The target, a universal stress protein from Legionella, had the sequence: MYKNIIFATDLLKEHTAQAEKAANLAKQFHATLYLIHVIELPASIMVAQGLGFTELASPSKEDATTVLSMLGEQLNLPDDQLFVELGSVKEQILNKAKELNCQLIILGSHSTSGITFSLGGTANSIVHHAKCDVLTLRD

The starting binder, an antibody Fv of heavy and light variable domains, had the sequence: VH: QVQLVQSGAEVKKPGASVKVSCKAFGYTRTKVTIHWVRQAPGQGLEWVGWIDVENGETNYAQKFQGRVTMTRDTSISTAYMELSRLRSDDTAVYYCARAFKTSPFLYIWGQGTMVTVSS VL: DIQMTQSPSSVSASVGDRVTIACRASESISNKLNWYQQRPGKAPQLLIYAASKLQSGVPSRFSGSGSGTDFTLTINSLQPEDFATYYCQQYYSYPFTFGGGTKLEIK

Structure prediction before any mutation:
């Protein structure tokens, strides 16, 4: 059923436990697991990049890449299954899932503050626009 | 799970050289650095330097500049540290440790290699 | 070179105690500080990076705080496996220097 699964993480508290759940699920289906983290950029920055200003690299991308790589080491995932993207959270997750031919998108959440994704927010939009199954993890 | 496995203990005379190996097991990764850290008996930790596994670039603490050479062989996932003109105060356990290229958090350590320098 | 001064050099404590270890940098290092634990006869292990972030698998009784020049490692409700030597390390500038260590012993 599932051959390619992508897990989208916010790299916040408890992201390790959610990634382990995603990895266990992928093992059950003998599926390839991909991890993605999206650094959200305002539309004005994305327009500048489209006009050829490619030197807009962010120190937060390096930090996020390091954290995601540590998570990949823990889950025994190679570097080509780990993605840090910049832009719109929804668009980047959906585009990567399409590019990798994923049958399942797993969305992480956080409960430390008692705040989860709004049903009218990014998670709701991914559910409505995805061309594959979507699973939302709870703590 | 990645492991770093180091070569065995060495006993050397003053003026000799020693070459310690550090072999990585697990998925091959090249966008990493291998750091070398030493600990004299009963003492704290001292950073020696690092090597970039991808491009071979090195950075040595000034104290070791001119006596230390770090190399790697990516085909066997192995890094090396060679220390020349050994003195008795080079007696220490030498650790290798891995970090990601952009973030020098030493998150995986080798078991250590005891190097004893005595006349 | 940035010098890292740890205090105390040793501390005796009982299981269940709260222990605080200090690390001071000779100049500002922002939050570029790691904490390592070394059990007797073993290699060091990363506990905390970026002053306050716990490495995966590290129990929540460990915490780090500080920025600039003054940093602390706190262990709440000390456990038998926590008796070890603790090192801070700055990675703000080369060479990356360690503190002198704090040996935590059972009382």

The site lay mainly along a helical stretch of the target from S60 to Q74, presenting acidic E62, D63 and E73, polar T65, T66 and S69, and nonpolar V67 and M70. Loop residues P59, L77, P78 and D79 flanked it. Numbering is sequential along each chain and follows no antibody scheme. Binder residues are marked heavy or light, and unmarked residues belong to the target.

All structures and effects on binding were computed, not measured. Each trial was compared with the best design so far, termed the reference. Initially this was the starting binder, which could not be placed reliably on the target.

In the first trial, the binder bearing heavy Y27F was predicted to bind far more tightly. Removing the hydroxyl from this CDR-H1 ring gave a well-defined complex, although the phenylalanine only grazed N76. The position may suit a less polar ring, but so marginal a contact did not explain the size of the gain. This variant became the reference.

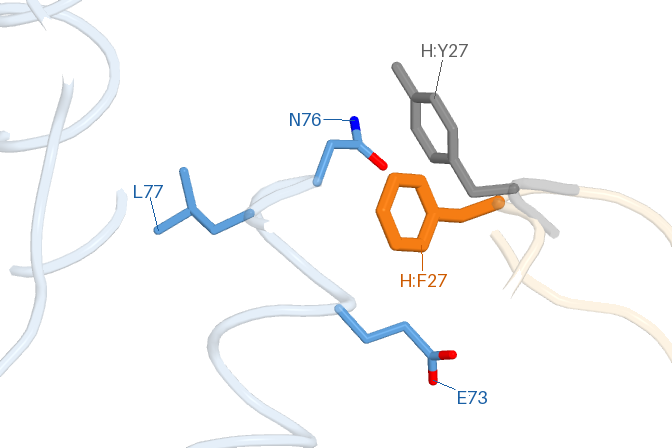
Heavy Y27F near target E73, N76 and L77, with the old binder laid onto the new pose, the old side chain gray, the new one orange and target residues blue. Only one of the repeated predictions is pictured each time, with dashes for its possible hydrogen bonds; the text counts only contacts that most of the models share.

Predicted binding after heavy F105L + light S56P deteriorated sharply. In CDR-H3, heavy F105 had rested against D63, T66 and M70, whereas leucine no longer reached D63. In CDR-L2, light S56 had skimmed T16 and Q74, and proline lay against M70 instead. Heavy F27 gained contact with P78, but heavy F100 lost T66 and E73, and heavy S103 lost its hydrogen bond to the E62 backbone. This suggested a loosened CDR-H3, though neither substitution could be blamed alone, and neither was kept.

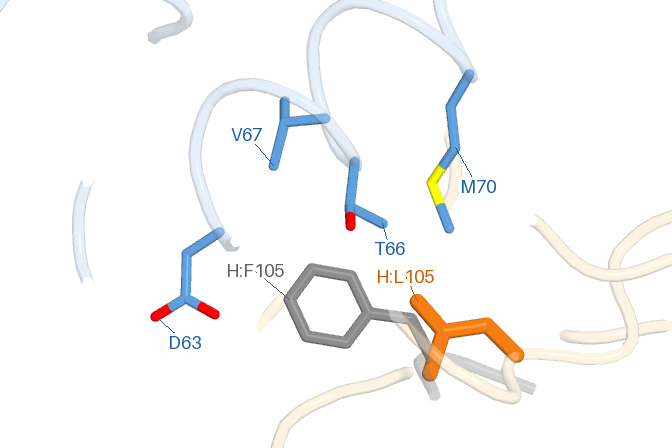
Heavy F105L with target D63, T66, V67 and M70.

Heavy R98S + heavy T102V yielded a binder expected to grip the target far less firmly than the reference. In CDR-H3, heavy R98 had formed a salt bridge with E73, while heavy T102 had touched E62 and T65 and hydrogen-bonded to T66. The variant had no dependable placement. Serine lacks arginine's charge and reach, and valine lacks threonine's hydroxyl, so either loss could have contributed.

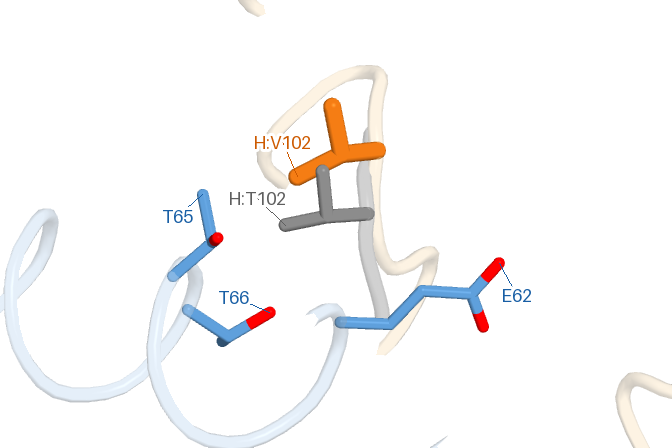
Heavy T102V with target E62, T65 and T66.

With heavy F105R, the modelled binder held the target far less firmly. No reliable complex remained in which to trace the arginine's contacts. Although arginine could in principle pair with D63, the phenyl ring had also covered T66 and M70, a surface probably ill suited to a charged group.

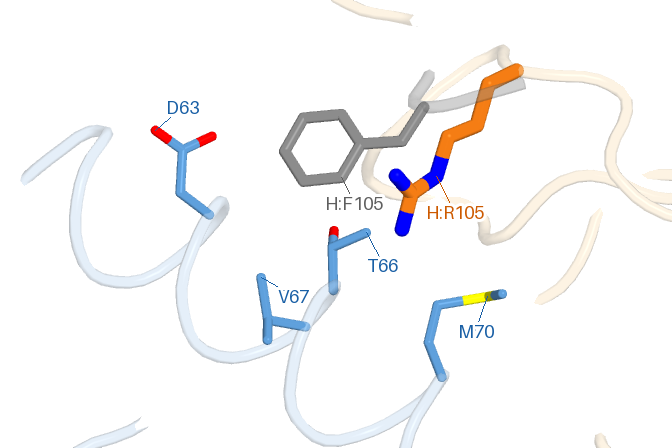
Heavy F105R beside target D63, T66, V67 and M70.

As for heavy F27H + heavy S103A, the binder was predicted to bind far more loosely, and its position became uncertain. Heavy S103 in CDR-H3 had nestled against D63 and T66, hydrogen-bonding to both and to the E62 backbone. Alanine removed the hydroxyl from that network, while histidine put a more polar ring at heavy position 27, which had only brushed N76. The trial did not separate these effects.

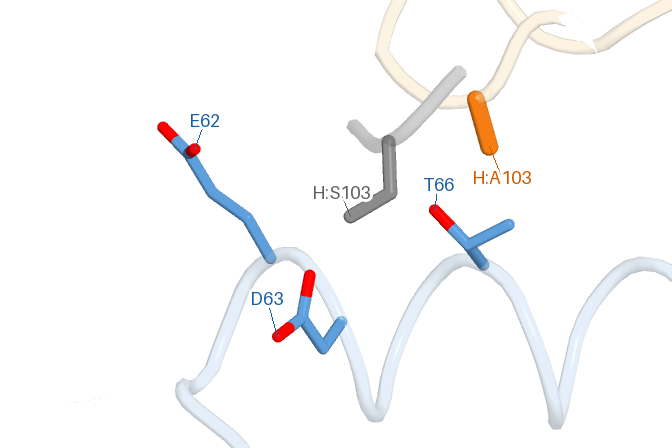
Heavy S103A with target E62, D63 and T66.

Computed binding after heavy R98Y + light K32S deteriorated greatly. Tyrosine replaced the salt bridge to E73 with a hydrogen bond. In CDR-L1, light K32 had formed a salt bridge with D63, whereas serine made no lasting contact. Heavy S103 also lost its hold on D63 and the E62 backbone. New backbone hydrogen bonds from heavy Q1 to N76 and heavy V2 to E73, and contact between heavy F27 and L77, did not compensate. The acidic helix thus appeared to favor positively charged partners.

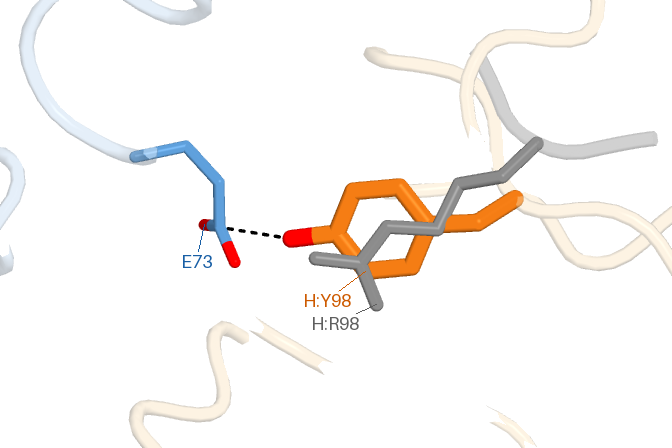
Heavy R98Y with target E73.

Heavy S103K yielded a binder predicted to grip far less firmly than the reference. Despite the nearby negative charges of E62 and D63, no credible bound arrangement emerged. Lysine was probably too long to reproduce serine's close hydrogen bonds to the helix.

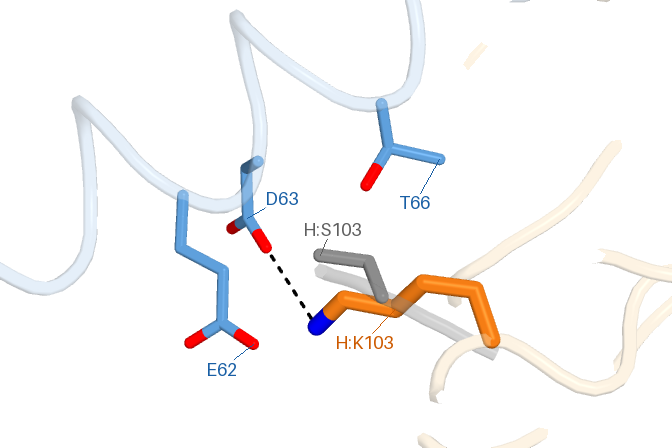
Heavy S103K beside target E62, D63 and T66.

With heavy F105K, the binder was expected to hold the target far less firmly. Like the arginine variant, it could not be positioned with confidence. This strengthened the inference that the surface across D63, T66 and M70 preferred a broad nonpolar ring to a flexible cation.

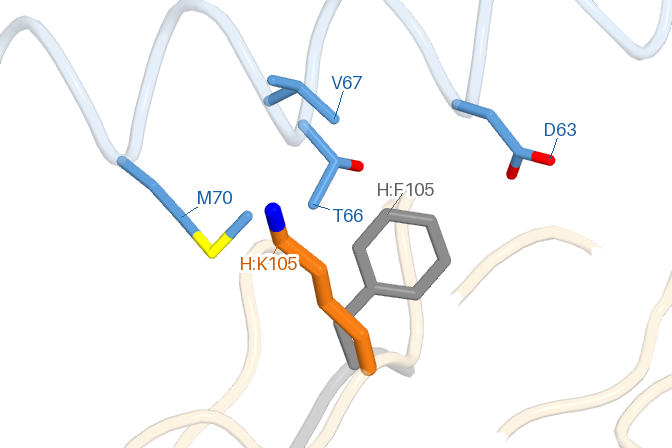
Heavy F105K, with the variant laid onto the earlier design's pose, near target D63, T66, V67 and M70.

In the case of heavy F100M + light K53N, the binder was predicted to bind more tightly. Methionine in CDR-H3 lay against T66, S69, M70 and E73, as phenylalanine had, while neither residue at light position 53 in CDR-L2 engaged the target consistently. The flexible methionine may have fitted the helix better, but the contacts did not reveal which substitution helped. Both were carried into the new reference.

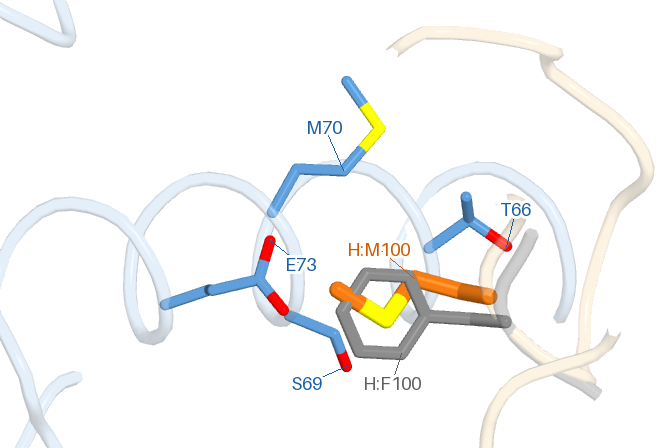
Heavy F100M with target T66, S69, M70 and E73.

Modelled binding after heavy R98Q + light Y49I deteriorated severely, leaving no trustworthy complex. Neutral glutamine could not preserve the salt bridge to E73. Light Y49, a framework residue, had leaned on V67, which the shorter, branched isoleucine may have failed to reach. Either change could have been responsible.

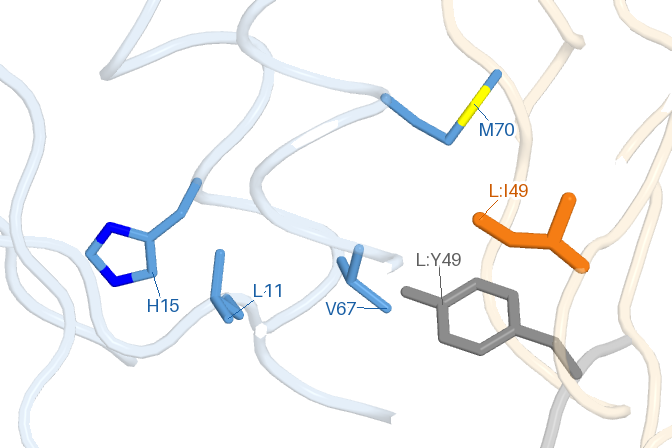
Light Y49I with target L11, H15, V67 and M70.

Light F96L yielded a binder computed to grip more firmly than the reference. Neither phenylalanine nor leucine at this CDR-L3 position made persistent contact with the target, so the contacts offered no explanation. The smaller side chain may have acted indirectly, through packing within the antibody. The substitution was added to the reference.

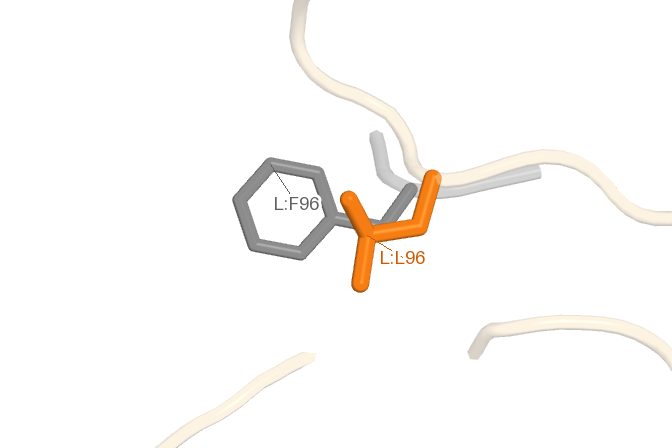
Light F96L, with no target residue close enough to be drawn.

With heavy K101S, the modelled binder held the target about as firmly. Although in CDR-H3, neither lysine nor serine engaged the target steadily, and the only gain was a contact between light S56 and T16. A positive charge without a partner seemed dispensable here. The reference was left unchanged.

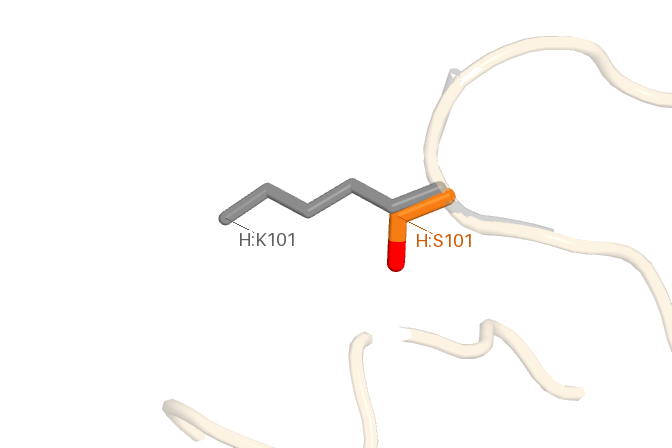
Heavy K101S, with no target residue near enough to be shown.

As for heavy T102Y + heavy S103R, the binder was predicted to bind more loosely. Tyrosine kept threonine's contact with T65 but lost E62 and the hydrogen bond to T66. Arginine traded serine's hydrogen bonds for salt bridges with E62 and D63 and a hydrogen bond to the P59 backbone, while lying against E62 and T66. Heavy F27 gained L77, but D63 lost its contacts with heavy F105, light K32 and light Y91. The new salt bridges apparently came at the expense of existing interactions, and the pair was not retained.

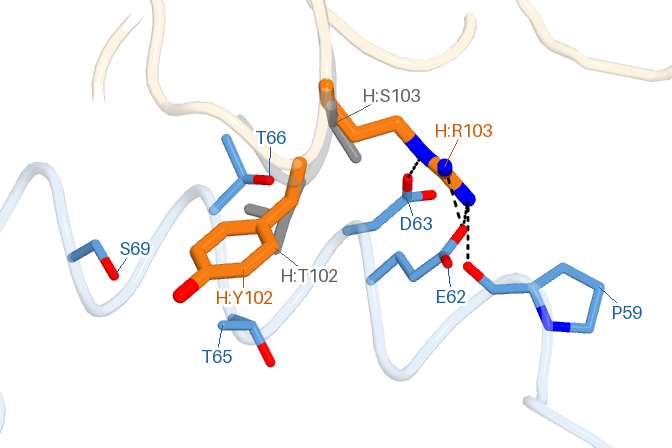
Heavy T102Y + heavy S103R with target P59, E62, D63, T65, T66 and S69.

Predicted binding after heavy R29Y remained comparable. In CDR-H1, arginine had touched E73, hydrogen-bonded to the L77 backbone and formed a salt bridge with D79. Tyrosine spread across S69, E73, P78, D79 and L82 and hydrogen-bonded to the backbone of G72, E73 and L77, while heavy F27 gained contact with L77. Broader packing plausibly balanced the lost charge pair, and the reference kept its arginine.

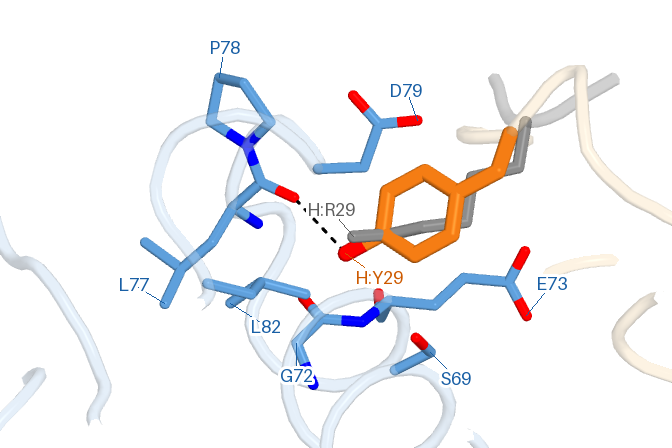
Heavy R29Y with target S69, G72, E73, L77, P78, D79 and L82.

Light Y91K yielded a binder expected to grip far less firmly than the reference. This CDR-L3 tyrosine had rested against D63 and hydrogen-bonded to it, whereas lysine formed a salt bridge there. Light S56 gained a hydrogen bond to T16, but heavy T102 lost contact with E62, and heavy S103 lost its hydrogen bonds to the E62 and D63 backbone. An added charge at D63 again seemed to disturb its neighbors.

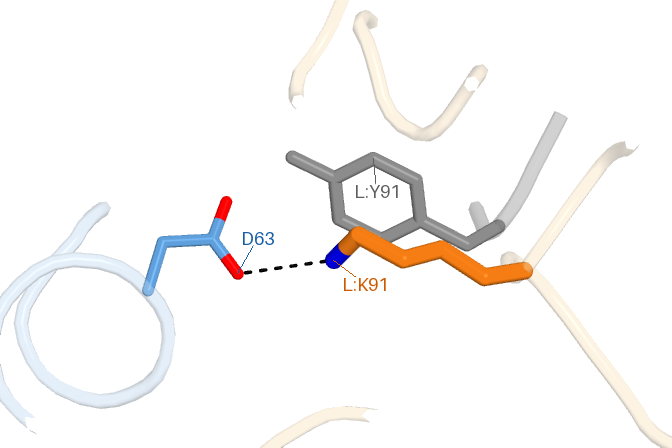
Light Y91K with target D63.

The best design overall carried heavy Y27F + heavy F100M + light K53N + light F96L. It had a confidently modelled interface and was predicted to bind far more tightly than the starting binder.

Its sequence was: VH: QVQLVQSGAEVKKPGASVKVSCKAFGFTRTKVTIHWVRQAPGQGLEWVGWIDVENGETNYAQKFQGRVTMTRDTSISTAYMELSRLRSDDTAVYYCARAMKTSPFLYIWGQGTMVTVSS VL: DIQMTQSPSSVSASVGDRVTIACRASESISNKLNWYQQRPGKAPQLLIYAASNLQSGVPSRFSGSGSGTDFTLTINSLQPEDFATYYCQQYYSYPLTFGGGTKLEIK

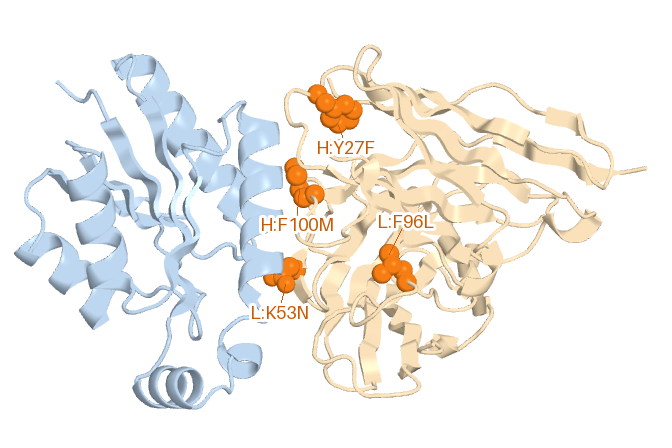
The whole final complex, with the target pale blue, the binder pale orange and the side chains that differ from the start as orange spheres.

Taken together, the predictions favored a CDR-H3 fitted closely to the target helix. Its nonpolar part comprised methionine at heavy 100 and phenylalanine at heavy 105 over T66 and M70, supported by light Y49 on V67. Its polar part comprised the small hydroxyl-bearing side chains of heavy T102 and heavy S103 around E62, D63 and T66. On either side, an acidic residue met a cation and a tyrosine: light K32 and light Y91 at D63, and heavy R98 and heavy Y107 at E73. Several of these preferences rested on paired substitutions, and heavy Y107 was never varied.

Single substitutions favored phenylalanine over tyrosine at heavy 27, which lay against E73 in the final complex, and leucine over phenylalanine at light 96. Heavy 29 accepted arginine or tyrosine, and heavy 101 lysine or serine. The predictions argued against removing the salt bridges to D63 and E73, and against placing long cations at heavy 103, heavy 105 or light 91, where close fit and hydrogen bonding appeared to matter more than additional positive charge.